Engineer: The target is a CPXCG motif-containing cysteine-rich protein from Halomonadaceae.

Target sequence: MHEEMLNSLAVHCPYCSTAFDLLVDASQGSHQTWEDCPRCCAPIQVRVEVAADDGESVEVTLGRDDEVV

Starting minibinder: SNHLAGFSPAALRLYMRHKDEIRRIFYRVAARLAAEHGLSRDEERALRRRYMDEVHRIIAEGRFSVERMEEQLERLVRRLAAIVLAARQ

Structure prediction before any mutation:
């Protein structure tokens, strides 16, 4: 099931700084997606970078909707 | 995310597979509404919050249609927009 391949990463909202857990699907490799802040509801751009073929190294970069990520 | 706490494994997989398209549909319809009626930043935020809350509910309750996703969700945005715009008056 796909839920077992999801990574949970602790991140901070680029607008209101609230901490939350972000779910990412590393099995798709590096990609870009969207999330909404659970506190302020602002749209967050998420760049997912998978550094290893097996998906062990996952990094995310968060940005506001007006930033290049 | 706390928004996803009530999802079954199947609902979570469905949400994760389609979450970007769900958001693309919202922004496309919201852009049309803004062009036609004007839409303040606060109104757009309220509309987006209502839309995402309802989509989560639709998925959790097993009522999400992959085959008719665009039609289903465009109707949802328009229905919720009518509520938000009516609140102006």
């Amino acid at each position: 099931m796909h839920e077992e391949m999801l990574n949970s990463l602790a991140v901070h909202c680029p607008y209101c700084s609230t901490a939350f857990d972000l779910l990412v699907d590393a099995s798709q490799g590096s990609h870009q997606t969207w999330e909404d802040c659970p506190r302020c509801c602002a749209p967050i751009q998420v760049r997912v970078e998978v550094a290893a073929d097996d998906g062990e190294s996952v990094e995310v970069t968060l940005g506001r909707d007006d930033e290049v990520v | 995310s706390n928004h996803l706490a009530g999802f079954s494994p199947a609902a979570l997989r469905l949400y994760m597979r389609h979450k970007d398209e769900i958001r693309r549909i919202f922004y496309r319809v919201a852009a049309r509404l803004a062009a036609e009626h004007g839409l303040s930043r606060d109104e757009e935020r309220a509309l987006r919050r209502r839309y995402m809350d309802e989509v989560h509910r639709i998925i959790a309750e097993g009522r999400f249609s992959v085959e008719r996703m665009e039609e289903q969700l465009e109707r949802l945005v328009r229905r919720l927009a009518a509520i938000v715009l009516a609140a102006r008056q």

Analyst: All structures and binding outcomes here are computed predictions, not measurements.

Engineer: The first step is R24→L on the binder. Is it harmful or helpful?

Analyst: Neither, apparently: predicted binding is about the same, so the starting design stays. Position 24 is in the binder's first helix, and in this design neither arginine nor leucine keeps steady contact with the target.

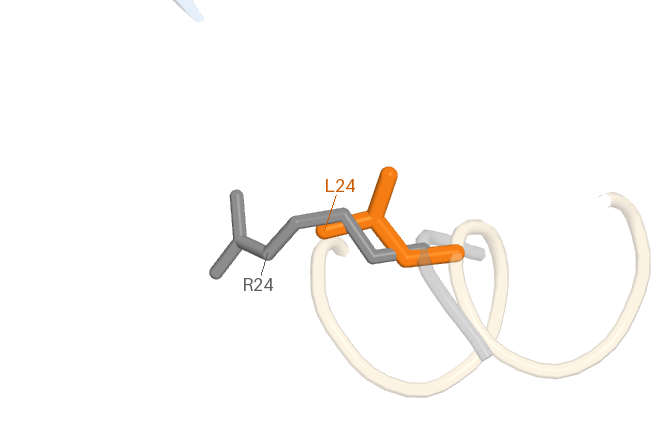
R24→L, with the old side chain in gray and the new one in orange; target residues, blue in close-ups, are too distant to appear here. Only one of the repeated predictions is pictured each time, with dashes for its possible hydrogen bonds; a bond that most other predictions lack is treated as absent in the text.

Engineer: Is the L12→Y variant worse at binding than the best design so far?

Analyst: Yes, far worse in the prediction. L12, in the first helix, rests against the target's L6 and L23, a hydrophobic patch on its strands. The variant can't be placed reliably on the target, so I can only infer that tyrosine is too bulky or polar for that patch.

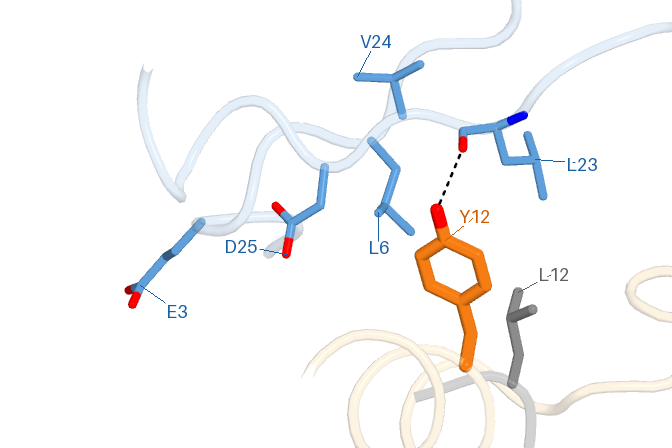
L12→Y beside target residues E3, L6, L23, V24 and D25.

Engineer: Tighter or looser binding after L12→S, D20→A and Y27→T?

Analyst: Much looser, as modelled. All three are in the first helix. Serine offers little to the leucine patch, and alanine can't make D20's hydrogen bonds to the target's T33 and W34 backbone. Y27 only grazes the target's P43. No dependable bound structure emerges, and the blame can't be divided among the mutations.

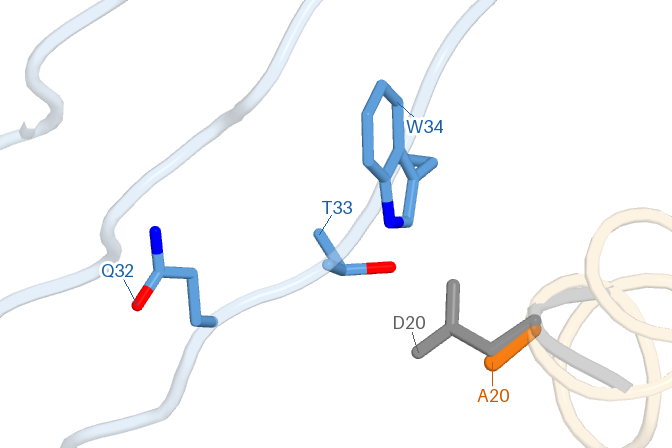
D20→A, with the variant overlaid on the earlier design's pose, near target Q32, T33 and W34.

Engineer: Does Y15→I with R49→H improve binding to the target?

Analyst: No, it makes predicted binding worse. Y15, in the first helix, brushes the target's E35, while R49, in the second, lies against its C41. Histidine may lack arginine's reach, but the variant's placement is uncertain and either mutation could be responsible.

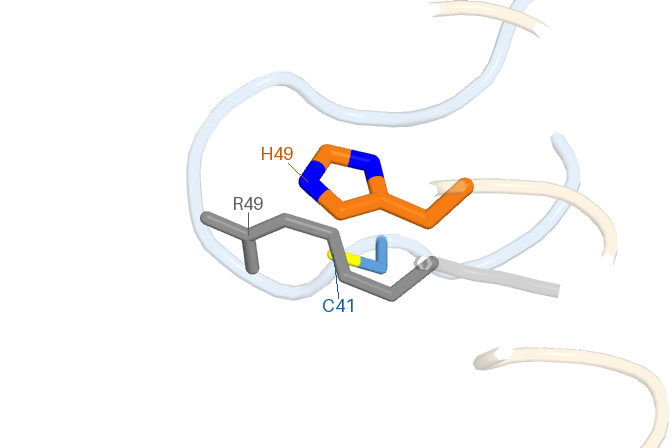
R49→H next to the target's C41.

Engineer: With K19→S and R48→H, is binding tightened or loosened?

Analyst: Greatly loosened, by the look of the prediction. K19, in the first helix, forms a salt bridge with the target's E35 and hydrogen bonds to its T33 and W34 backbone. R48, in the second, pairs with target D36, bonds to the C41 backbone and leans on P43. The shorter replacements probably can't serve this acidic surface, though there is no trustworthy complex to inspect.

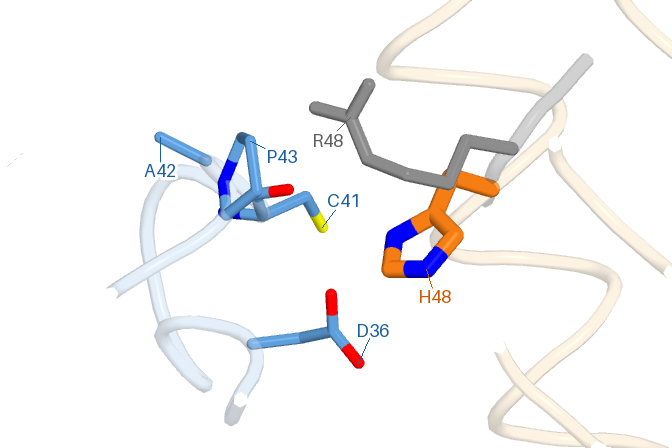
R48→H among target residues D36, C41, A42 and P43.

Engineer: Is the combination of P9→L, R17→S and R23→L harmful or helpful?

Analyst: Very harmful, the prediction suggests. Of these first-helix residues, only R23 steadily engages the target, lying on its W34 and forming a salt bridge with its D36. Leucine gives up that charge, but the other mutations could affect the helix itself. With no clear bound arrangement, the cause stays open.

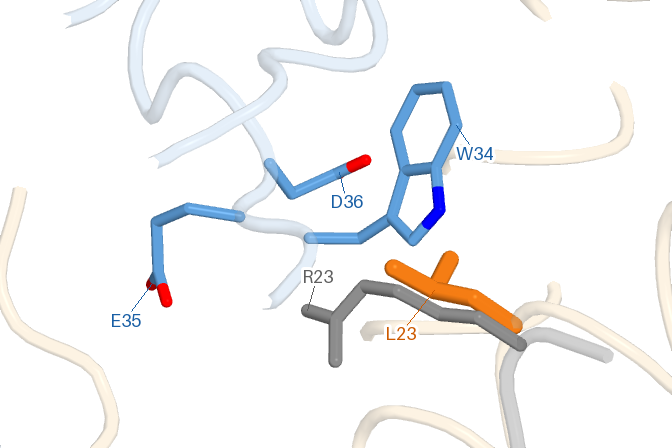
R23→L facing target W34, E35 and D36.

Engineer: Is the variant with G6→A, R23→F and M52→R worse at binding than the best design so far?

Analyst: No, they're predicted to be comparable, and the starting design stays. Loop position 6 has no lasting contact either way. F23 keeps the contact with target W34 but loses the salt bridge to D36, while R52, in the second helix, presses against D36, which methionine hardly reached.

Elsewhere, binder Y27 and R45 gain contacts with target W34 and P43, and binder R41 pairs with target D65, but binder K19, D20 and R48 each give up hydrogen bonding. The gains and losses may cancel.

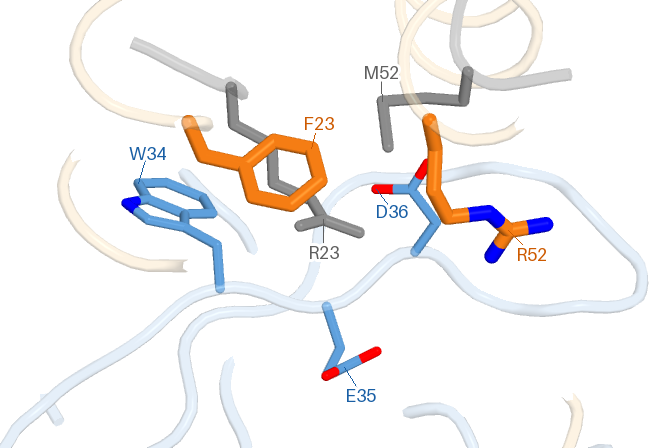
R23→F and M52→R with target W34, E35 and D36.

Engineer: Tighter or looser after Y15→R and K19→F?

Analyst: Looser, as computed. Phenylalanine can't reproduce K19's hydrogen bonds or its salt bridge to target E35. An arginine at 15 might lie near that acid, but any benefit seems insufficient. This is inference, since the variant finds no convincing position on the target.

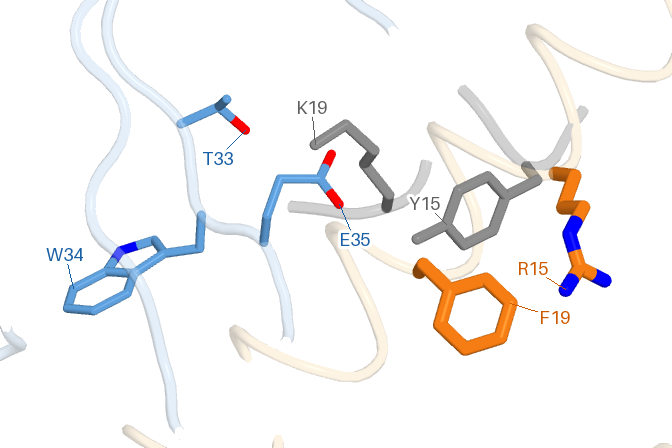
K19→F and Y15→R near target T33, W34 and E35.

Engineer: Do L12→F, R23→F and Y27→H improve binding?

Analyst: No, they make predicted binding far worse, and the new contacts can't be read reliably. F23 has already appeared in a neutral variant, which turns suspicion toward the others. A ring at 12 may again fit the target's leucines poorly, although histidine at 27, near target P43, could contribute.

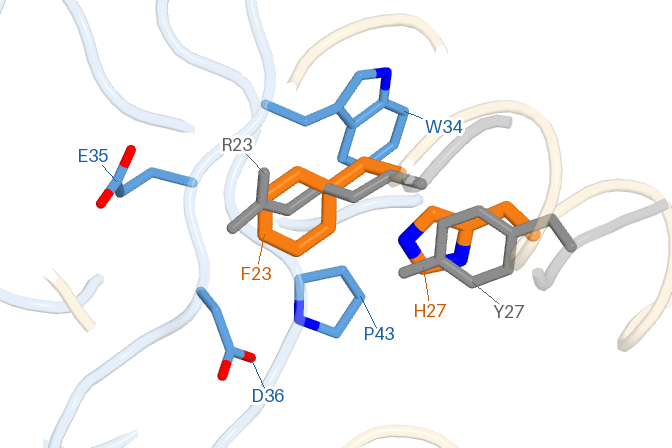
R23→F and Y27→H alongside target W34, E35, D36 and P43.

Engineer: With K19→M and R49→T, is binding tightened or loosened?

Analyst: Loosened a great deal, going by the prediction. Methionine is roughly lysine's size but lacks the charged tip that engages target T33 and E35, and threonine is much shorter than the arginine lying on target C41. Either loss could matter, and the bound geometry is unresolved.

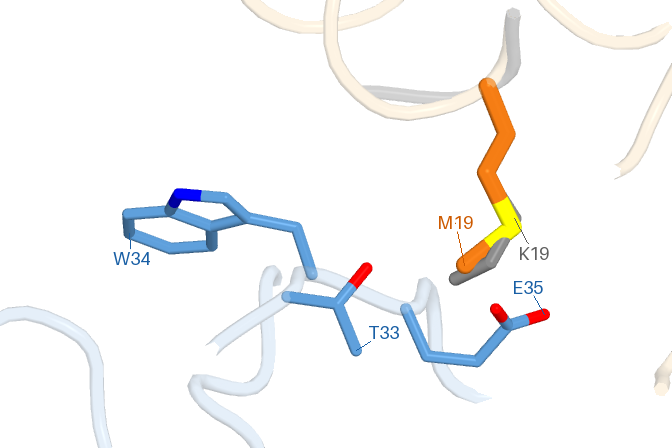
K19→M, with the variant superposed on the earlier design's pose, beside target T33, W34 and E35.

Engineer: Are Y27→D, E36→R and A81→V harmful or helpful together?

Analyst: Harmful, apparently, for modelled binding. The binder's E36 and A81, in its first and third helices, have no regular target partners. Aspartate at 27 would put a negative charge near the target's D36, so repulsion is plausible, but there is no firm structure to confirm it.

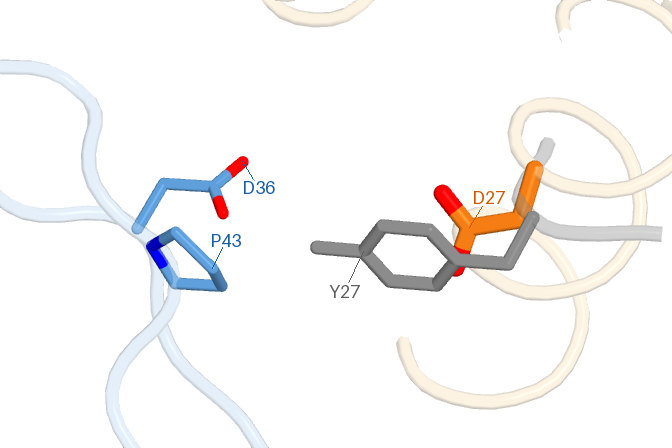
Y27→D near target D36 and P43.

Engineer: Is the variant with F26→N and M52→R worse at binding than the best design so far, still the starting one?

Analyst: No, it's predicted to be better, and both mutations are carried forward. Where methionine only skimmed target D36, R52 hydrogen bonds to that residue's backbone. Binder Y27 now also touches and bonds to D36, and binder R45 meets target C41. In exchange, binder D20 loses its packing against target T33 and its bond to the W34 backbone, and binder R48 loses its salt bridge.

Arginine plausibly suits this acidic spot. Still, position 26 in the first helix could contribute indirectly, despite having no steady target contact before or after.

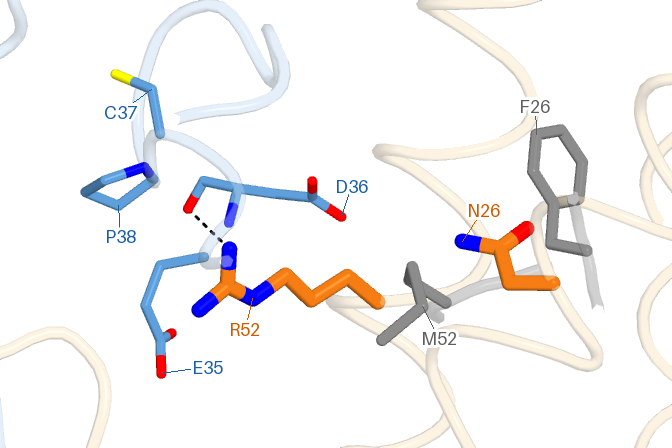
M52→R and F26→N with target E35, D36, C37 and P38.

Engineer: Tighter or looser binding after adding R23→L and R24→L?

Analyst: Tighter in the prediction, so both are kept. L23 gives up the salt bridge to target D36 but lies along W34, E35 and D36, and L24 now reaches W34. Binder D20 also recovers its lost contacts.

The leucines probably give the target's tryptophan a hydrophobic surface to rest on, and R52 near D36 may make the charge at 23 dispensable. Context seems to matter: R24→L alone was neutral, and R23→L belonged to a much poorer variant.

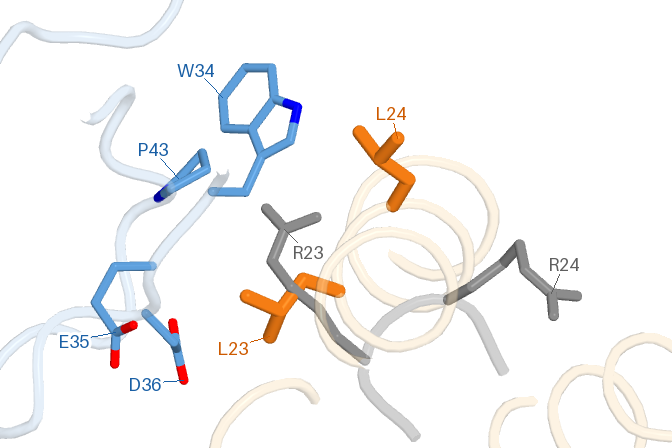
R23→L and R24→L beside target W34, E35, D36 and P43.

Engineer: Does L12→Y with L23→H improve binding?

Analyst: No, computed binding is far worse. L12 sits against target L6, and binder L23 covers the strand from W34 to D36; their replacements can't be located with any assurance. Tyrosine at 12 was very damaging alone and could explain this, so we learn little about histidine at 23.

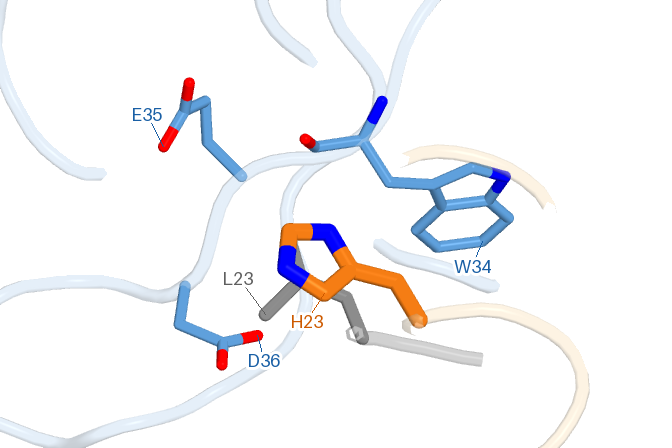
L23→H opposite target W34, E35 and D36.

Engineer: With L24→W, is binding tightened or loosened?

Analyst: Loosened, by the look of the model. Both side chains touch target W34, and binder R48 even gains contact with target P43, so the contacts don't explain the drop. The larger ring may simply fit less comfortably.

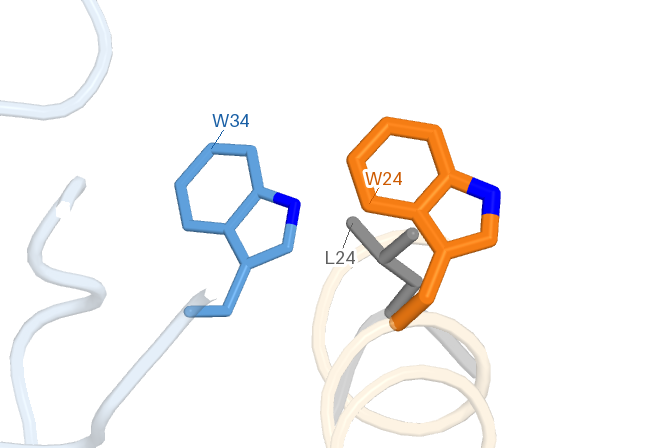
L24→W next to the target's W34.

Engineer: Is L24→I with Y27→L harmful or helpful?

Analyst: Neither, apparently: expected binding is similar, and the pair isn't adopted. I24 still meets target W34 and L27 still meets target P43, though binder R45 loses touch with target C40. Other hydrophobic side chains seem able to do these jobs.

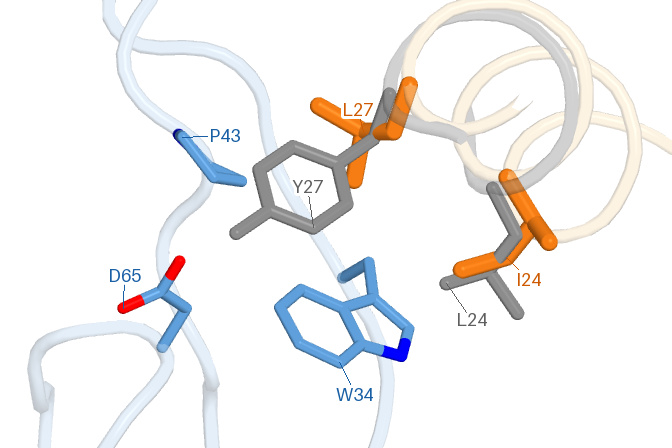
Y27→L and L24→I with target W34, P43 and D65.

Engineer: Is the Y27→W variant worse at binding than the best design so far?

Analyst: No, it's better in the prediction, and W27 is kept. Tyrosine rests on target P43 at this stage, while tryptophan holds that contact and extends over W34, E35 and D36. This is a lone mutation, so it gets the credit, probably because its broad ring spans the neighbouring strands.

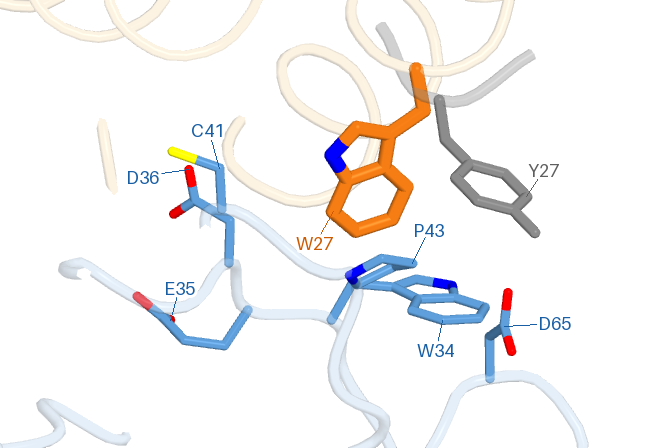
Y27→W among target W34, E35, D36, C41, P43 and D65.

Engineer: Tighter or looser after R48→L and R52→I?

Analyst: Far looser, as predicted. By now R48 only brushes target C41 and P43, and leucine still brushes C41. R52, however, has a salt bridge to target D36 and hydrogen bonds to the backbone of C37 and P38, whereas isoleucine merely lies against D36 and C41. Losing those polar interactions is the likelier cause, though the mutations aren't separated.

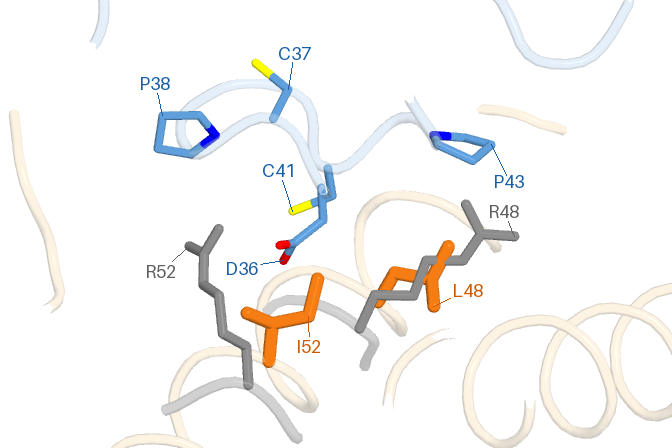
R52→I and R48→L near target D36, C37, P38, C41 and P43.

Engineer: Do Y51→V, L73→A and V77→T improve binding?

Analyst: Yes, predicted binding improves, and all three are kept. Position 51 is in the second helix, and 73 and 77 are in the third. None has steady target contact before or after, so the contacts offer no explanation. Smaller or more polar side chains might adjust how the helices settle together.

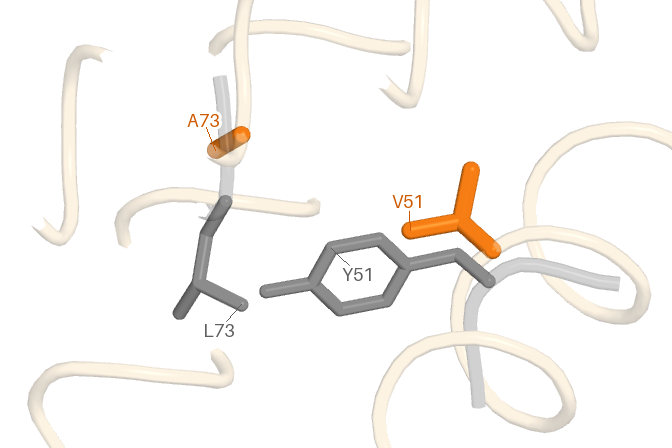
Y51→V and L73→A, with no target residue near enough to show.

Engineer: Which design is best overall?

Analyst: That one, which is predicted to bind far better than the start, with a confidently modelled interface. It carries R23→L, R24→L, F26→N, Y27→W, Y51→V, M52→R, L73→A and V77→T.

Final sequence: SNHLAGFSPAALRLYMRHKDEILLINWRVAARLAAEHGLSRDEERALRRRVRDEVHRIIAEGRFSVERMEEQAERLTRRLAAIVLAARQ

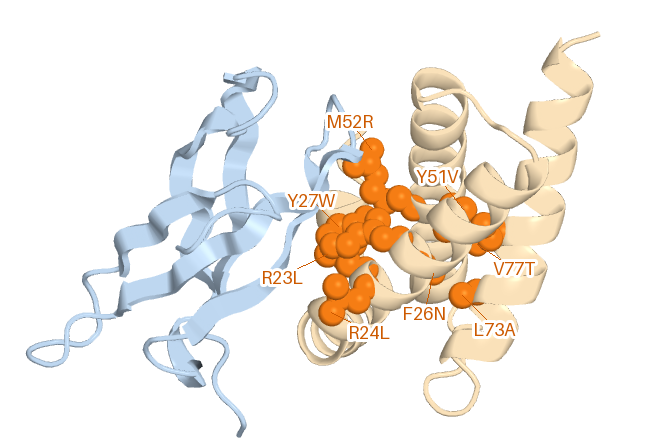
The whole final complex, with the target in pale blue, the binder in pale orange and side chains that differ from the start as orange spheres.

Engineer: What does this target want from a binder?

Analyst: The predictions favor a first helix that lays hydrophobic side chains over the target's W34 region: leucine at 23, a medium-sized aliphatic residue at 24, and tryptophan at 27 reaching across to P43. Binder L12 and M16 cover the patch formed by target L6 and L23. Between these areas, binder K19 and D20 hydrogen bond to target T33 and the W34 backbone, with K19 also pairing with E35.

On the second helix, they favor arginine at 52 for target D36 and the adjoining backbone, while binder R45, R48 and R49 line the target's R39 to C41 stretch.

They argue against tyrosine at 12 and tryptophan at 24, each unfavorable alone. With less certainty, because the mutations came in groups, they also discourage other replacements of L12, removing K19 or R52, shortening R49, and putting a small polar or acidic residue at 27.